Biochemist: The target is a deazaflavin-dependent nitroreductase, with this sequence: MSSSSHYIRTNPFDRALNGFIGWLARRGVSLLGTAELSVRGRKSGEWRRLPVNPLPYEGGPYLVSARGHSEWVRNMRAAGGGRLQVGRRVQEFTAVELPDEEKPVVLRTYLKKWGWEVGRFFGDVSADSTDEELLAAAPRHPVFRITVQR

The starting design is a 63-residue minibinder: DEEEEELLEEFESFLKEVFRKFKEEPEFDKETKFAYAFFSFLYNLYLKNPRAALSLFIYLIHQ

Where does it sit?

Structural biologist: Its three helices cover a largely hydrophobic site. The target offers a helix bearing Leu17, Phe20 and Trp23, a loop with Val29, Leu31 and Leu32, and an aromatic patch including Tyr110, Trp114, Trp116 and Phe121, with Arg67 nearby. All structures and binding outcomes here are computed, and none is measured. Each round mutates the template, the best binder so far.

Biochemist: What happens with Glu17 to Trp and Leu54 to Phe?

Structural biologist: The pair is predicted to bind worse. Glu17, in the first helix, lies against target Val29, and Leu54, in the third, against target Trp116. Larger rings may crowd those spots, but the variant has no reliable pose to check.

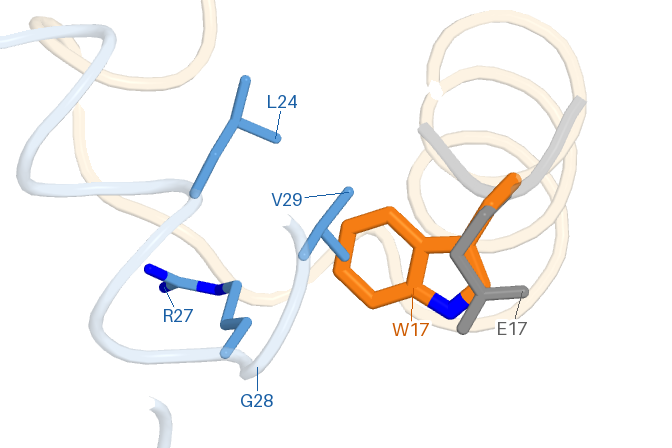
Glu17 to Trp near target Arg27 and Val29, with the variant overlaid on the earlier pose (old side chain gray, new orange, target residues blue). These views use one predicted model apiece and draw its polar contacts as dashes; a bond that most other predictions lack is treated as absent in the text.

Biochemist: And Glu17 to Met with Ala35 to Lys?

Structural biologist: Predicted affinity decreases, and the placement is uncertain. Besides changing the contact with target Val29, this puts a long, charged chain where Ala35, in the second helix, meets target Phe20, plausibly a poor fit.

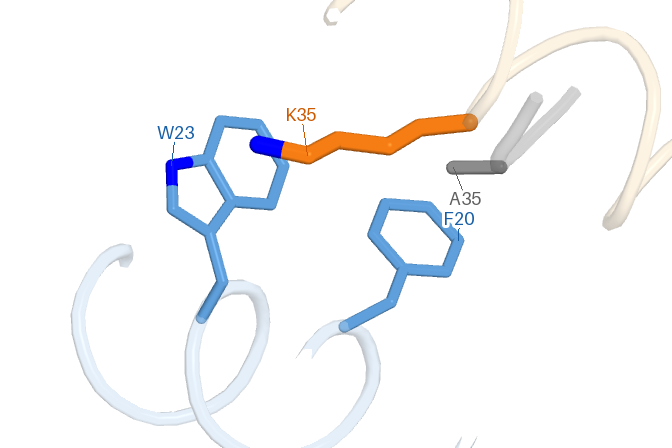
Ala35 to Lys beside target Phe20 and Trp23.

Biochemist: What about Leu7 to Met and Phe11 to Leu, in the first helix?

Structural biologist: Predicted binding is about unchanged, so the template stays. Met7 keeps leucine's contacts with target Leu32 and Trp116. Leu11 only grazes target Leu31, which the ring rested on, while binder Ile58 picks up target Leu32, perhaps compensating.

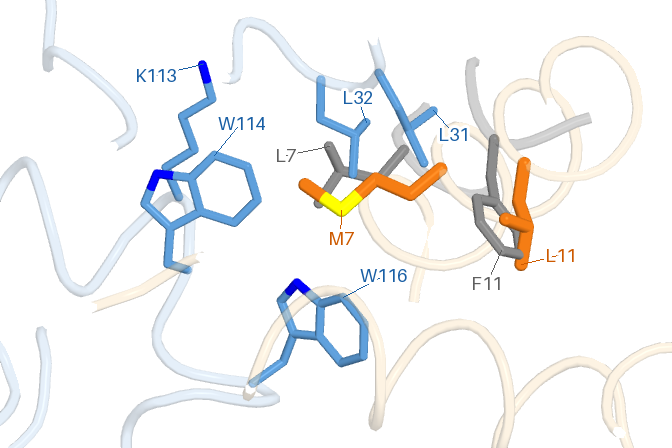
Leu7 to Met and Phe11 to Leu near target Leu31, Leu32 and Trp116.

Biochemist: Glu4 to Met with Phe38 to Trp?

Structural biologist: It comes out level in the prediction and is not kept. Met4 lies on target Trp116, as glutamate did. Trp38 retains target Leu17 but loses Phe20. Elsewhere, binder Phe34 gains target Phe13, while Glu25 loses its salt bridge to target Arg27.

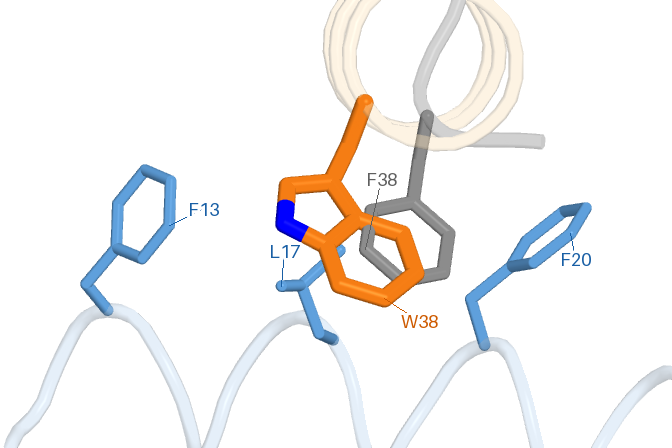
Phe38 to Trp among target Phe13, Leu17 and Phe20.

Biochemist: How do Ile58 to Phe and Ile61 to Ser fare, in the third helix?

Structural biologist: They are expected to hurt. Ile58 nestles against target Trp114, Trp116 and Glu117, and Ile61 against target Ile21. Reshaping one and making the other small and polar could spoil that packing, though no dependable pose emerges.

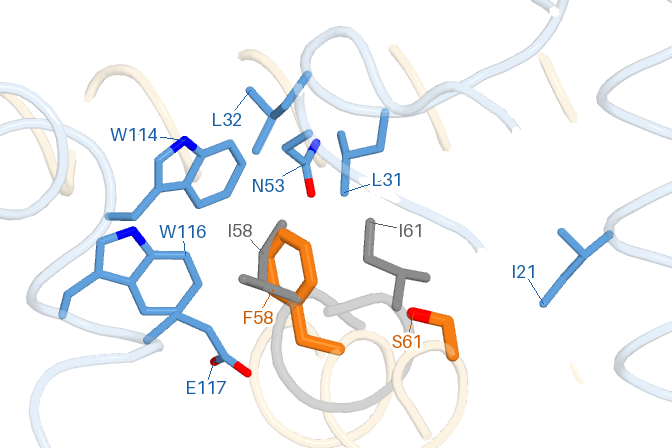
Ile58 to Phe and Ile61 to Ser near target Ile21, Trp114 and Trp116.

Biochemist: Suppose Leu54 to Phe comes with Gln63 to Tyr.

Structural biologist: That comes out behind in the prediction, without a trustworthy pose. Rings replace the leucine on target Trp116 and the terminal glutamine on target Leu50. Phe54 has now featured in two setbacks, but never alone.

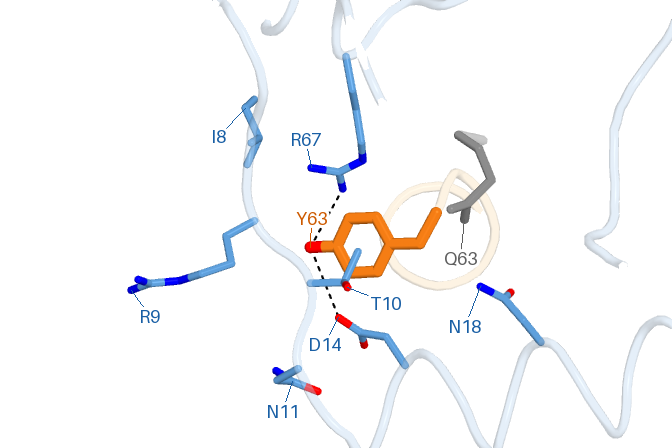
Gln63 to Tyr near target Thr10, Asp14 and Arg67.

Biochemist: Ala35 to Asp and Leu60 to Ile?

Structural biologist: These are predicted to impair binding, and the new contacts are unclear. Aspartate brings charge to the spot facing target Phe20, where burial would probably be costly. Isoleucine changes the branching of the side chain on target Leu17.

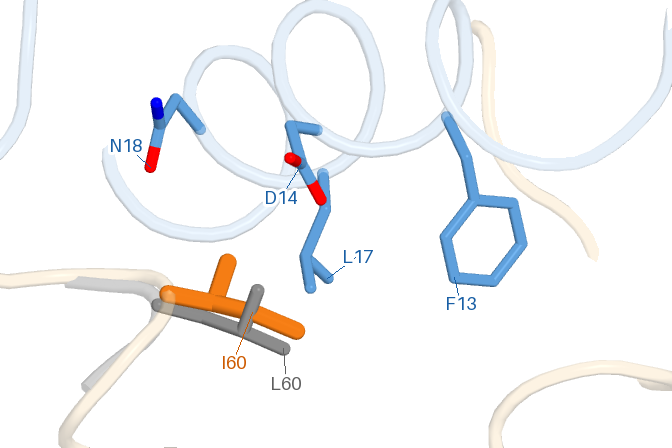
Leu60 to Ile beside target Phe13 and Leu17.

Biochemist: What of Phe34 to Gly with Ile58 to Leu?

Structural biologist: Predicted affinity falls. Glycine removes a ring from target Phe20 and may loosen the second helix, while leucine reshapes the contact with target Trp114 and Trp116. With the pose unresolved, either could be responsible.

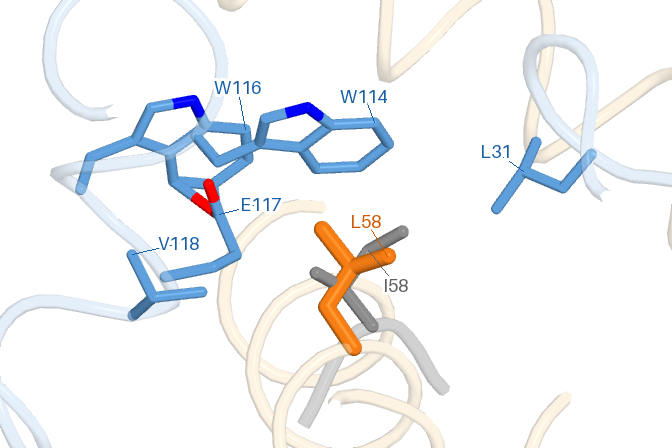
Ile58 to Leu near target Trp114, Trp116 and Glu117.

Biochemist: Ser55 to Arg and, in the tail, His62 to Trp?

Structural biologist: The prediction hardly moves, so neither is adopted. Arg55 trades serine's hydrogen bond with target Glu117 for contact with Trp116. Histidine touches target Tyr110, Trp114 and Val118; tryptophan keeps the latter two, hydrogen-bonds to Tyr110 and reaches residues including Phe121. Binder Glu31, however, loses its salt bridge to target Arg26. Gains and losses may cancel.

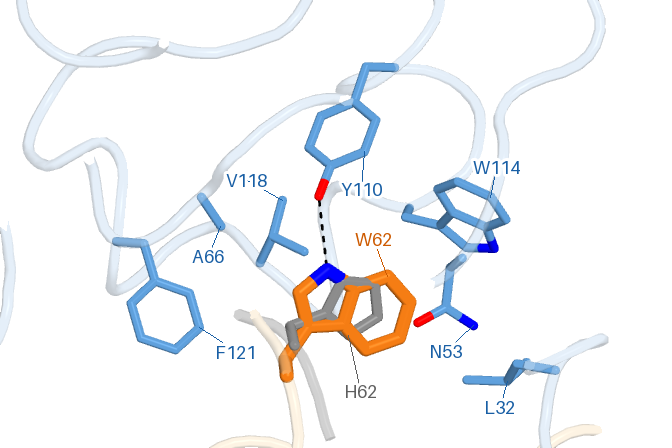
His62 to Trp among target Tyr110, Trp114, Val118 and Phe121.

Biochemist: Next are Lys21 to Arg and Glu25 to Gly.

Structural biologist: The variant is predicted to bind worse and cannot be placed with confidence. Lys21 rests on target Val29, and Glu25, in a loop, forms a salt bridge with target Arg27. Glycine cannot supply that charge, which may contribute.

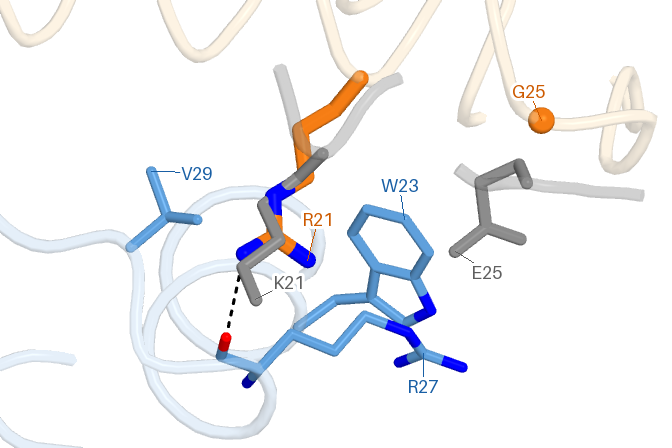
Lys21 to Arg and Glu25 to Gly near target Trp23, Arg27 and Val29.

Biochemist: Thr32 to Tyr with Ala35 to Val, in the second helix?

Structural biologist: That is expected to hurt. Thr32 touches and hydrogen-bonds to target Trp23, and Ala35 faces target Phe20. The pose is doubtful, but lysine, aspartate and valine at 35 have all accompanied declines, suggesting little room there.

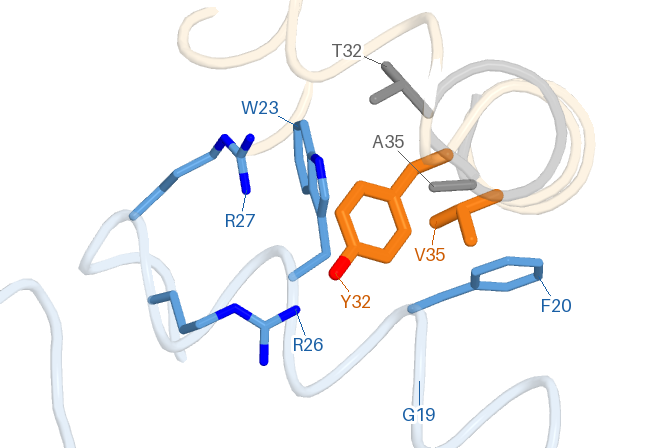
Ala35 to Val and Thr32 to Tyr near target Phe20 and Trp23, with the variant overlaid on the earlier pose.

Biochemist: And Glu10 to Met with Gln63 to Asp?

Structural biologist: It comes out behind, with no clear predicted pose. Glu10 only brushes target Leu31 and Leu32, while aspartate shortens and charges the side chain on target Leu50. These contacts do not settle the cause.

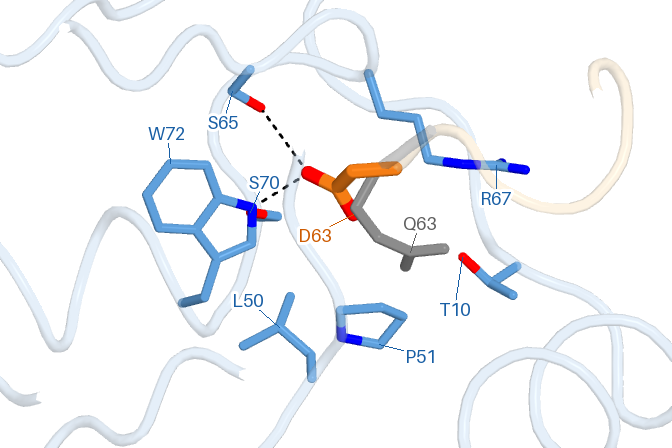
Gln63 to Asp near target Leu50, Arg67 and Trp72.

Biochemist: Glu3 to Asp and Glu10 to Val?

Structural biologist: Predicted affinity decreases, and the pose is unreliable. Glu3 scarcely reaches target Lys112, and Glu10 scarcely reaches target Leu31 and Leu32, so contacts explain little. Both replacements suit helices less well than glutamate, which might matter.

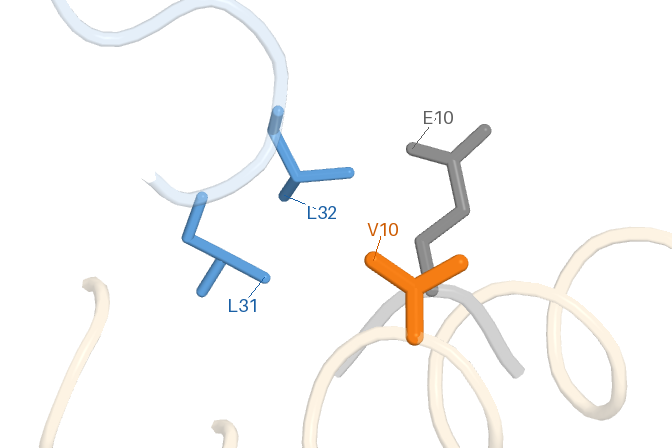
Glu10 to Val beside target Leu31 and Leu32.

Biochemist: Glu17 to Tyr with Thr32 to Ser?

Structural biologist: Together they are predicted to impair binding, again without a firm pose. Tyrosine puts a ring by target Val29, and serine drops a methyl group beside target Trp23. Each replacement of Glu17 has removed its charge, although always alongside another mutation.

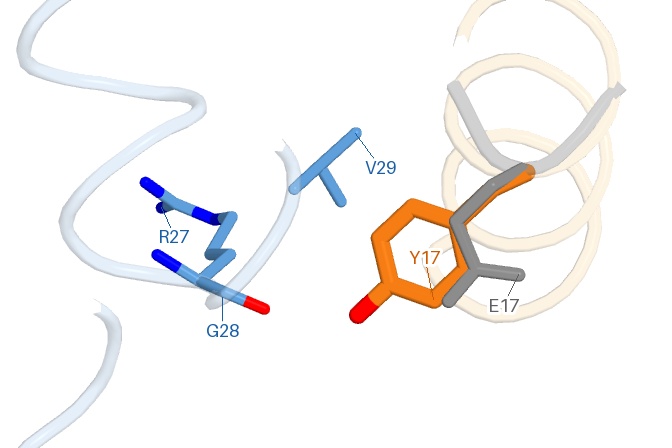
Glu17 to Tyr near target Arg27 and Val29, with the variant overlaid on the earlier pose.

Biochemist: What about Phe34 to Asp and Ala35 to Gly?

Structural biologist: This is predicted to bind far better and becomes the template. Both old side chains lay on target Phe20. Asp34 now skims target Arg15, Ala16 and Gly19, and Gly35 skims Ala16, Gly19 and Phe20. Binder Phe14 and Val18 gain target Phe20, and Phe38 gains target Phe13, although some contacts go, including Thr32's hydrogen bond to target Trp23. Less bulk may let the helices settle differently, and aspartate could suit the nearby arginine. That fits the declines with larger residues at 35, but neither mutation is isolated.

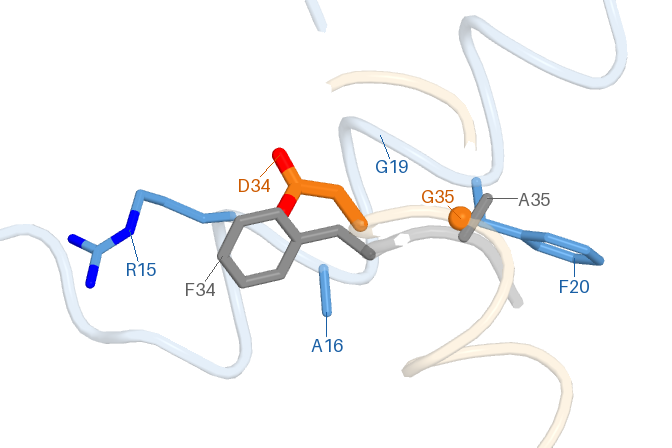
Phe34 to Asp and Ala35 to Gly near target Arg15, Ala16, Gly19 and Phe20, with the old binder overlaid on the new pose.

Biochemist: On that template, Phe14 to Thr and Tyr59 to Phe?

Structural biologist: Predicted affinity increases, and both carry forward. Phe14 spanned target Phe20, Leu24 and Val29 through Leu31; threonine keeps only Leu31. Phe59 preserves the backbone hydrogen bond to target Arg67 and contact with Arg120 and Phe121, and leans on Arg67 in place of Glu117. Binder Phe11 and Phe57 gain target Leu32, and Glu3 reaches target Lys113, so the benefit may come from repacking.

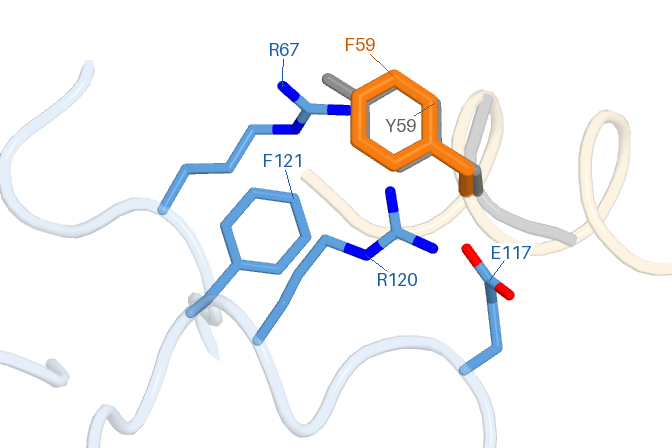
Tyr59 to Phe among target Arg67, Glu117, Arg120 and Phe121.

Biochemist: His62 to Ser with Gln63 to Phe?

Structural biologist: That is predicted to bind far worse. His62 now hydrogen-bonds to target Tyr110 and touches it along with Asn53, Trp114 and Val118. Serine keeps only Val118 and the backbone bond to Arg67. Phe63 retains target Leu50 and Trp72 and adds Thr10 and Pro51, but swaps backbone bonds with Ser65 and Arg67 for one with Ala66. Vacating the histidine's pocket is a plausible cause, since tryptophan there was tolerated, though every Gln63 replacement also accompanies a decline.

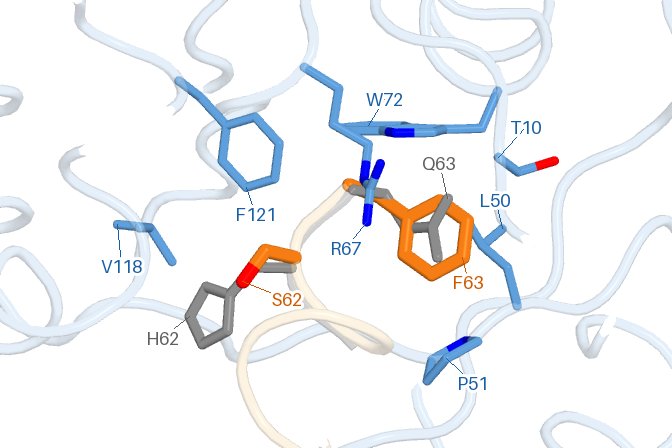
Gln63 to Phe and His62 to Ser near target Leu50, Arg67, Trp72 and Val118.

Biochemist: Glu10 to Gln and Phe11 to Tyr?

Structural biologist: Predicted affinity decreases sharply. Gln10 barely meets target Leu32, where glutamate had settled, while Tyr11 keeps target Leu31 and Leu32. Binder Glu3 loses target Lys113, and Val18 loses target Phe20. A hydroxyl beside leucines may be unwelcome, and the lost charge may matter, but these shifts hardly explain so large a drop.

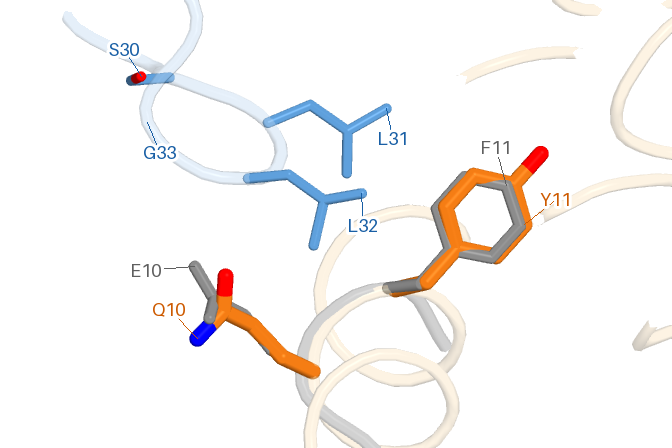
Phe11 to Tyr and Glu10 to Gln beside target Leu31 and Leu32.

Biochemist: And Leu7 to Ser with Phe11 to Leu?

Structural biologist: The pair comes out ahead in the prediction and is kept. Ser7 only grazes target Leu32, Trp114 and Trp116, which leucine pressed against, and Leu11 holds target Leu31 but releases Leu32. Binder Asp1 now reaches target Trp116, Glu3 forms a salt bridge with target Lys113, and Glu10 hydrogen-bonds to the backbone of target Leu32. Smaller side chains may make room for these contacts. Leu11 was neutral alongside Met7, but on a different template, so serine cannot take sole credit.

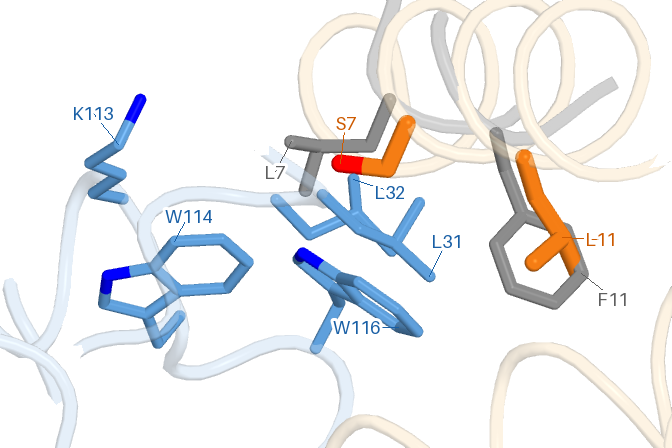
Leu7 to Ser and Phe11 to Leu near target Leu32, Lys113 and Trp116.

Biochemist: Which design is best overall?

Structural biologist: That last one, carrying Ser7, Leu11, Thr14, Asp34, Gly35 and Phe59. It has a confidently modelled interface and is predicted to bind far better than the start: DEEEEESLEELESTLKEVFRKFKEEPEFDKETKDGYAFFSFLYNLYLKNPRAALSLFIFLIHQ

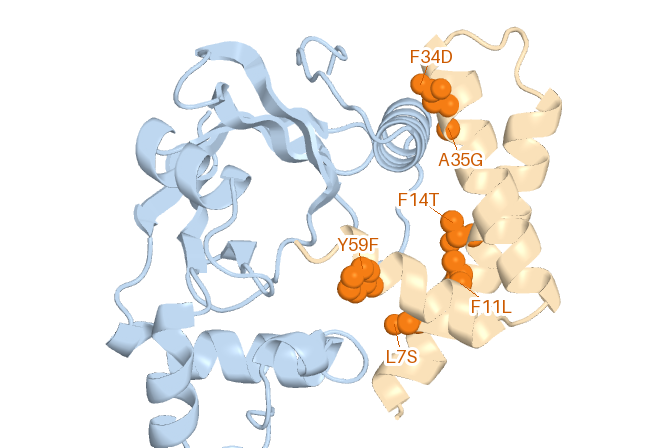
The final complex, with the target pale blue, the binder pale orange and side chains that differ from the start as orange spheres.

Biochemist: So what does this target want?

Structural biologist: The predictions favor a hydrophobic center. Binder Phe38, Phe39, Phe57 and Leu60 cover the target helix around Phe13, Leu17 and Phe20. Leu54 and Ile58 supply aliphatic packing on target Trp116, and Phe59 puts a ring against target Arg67 and Phe121. Position 62 appears to need a ring that can hydrogen-bond to target Tyr110, with glutamine following at 63.

Around the edge, they favor glutamates: binder Glu3, Glu25 and Glu31 pair with target Lys113, Arg27 and Arg26, and Glu10 bonds to the target backbone. They also favor less bulk at binder positions 7, 11, 14, 34 and 35, with aspartate at 34 and glycine at 35.

Since mutations came in pairs, the cautions are inferences: avoid enlarging 35, shrinking 62, putting phenylalanine at 54, or replacing Glu10, Glu17, Ile58 or Gln63.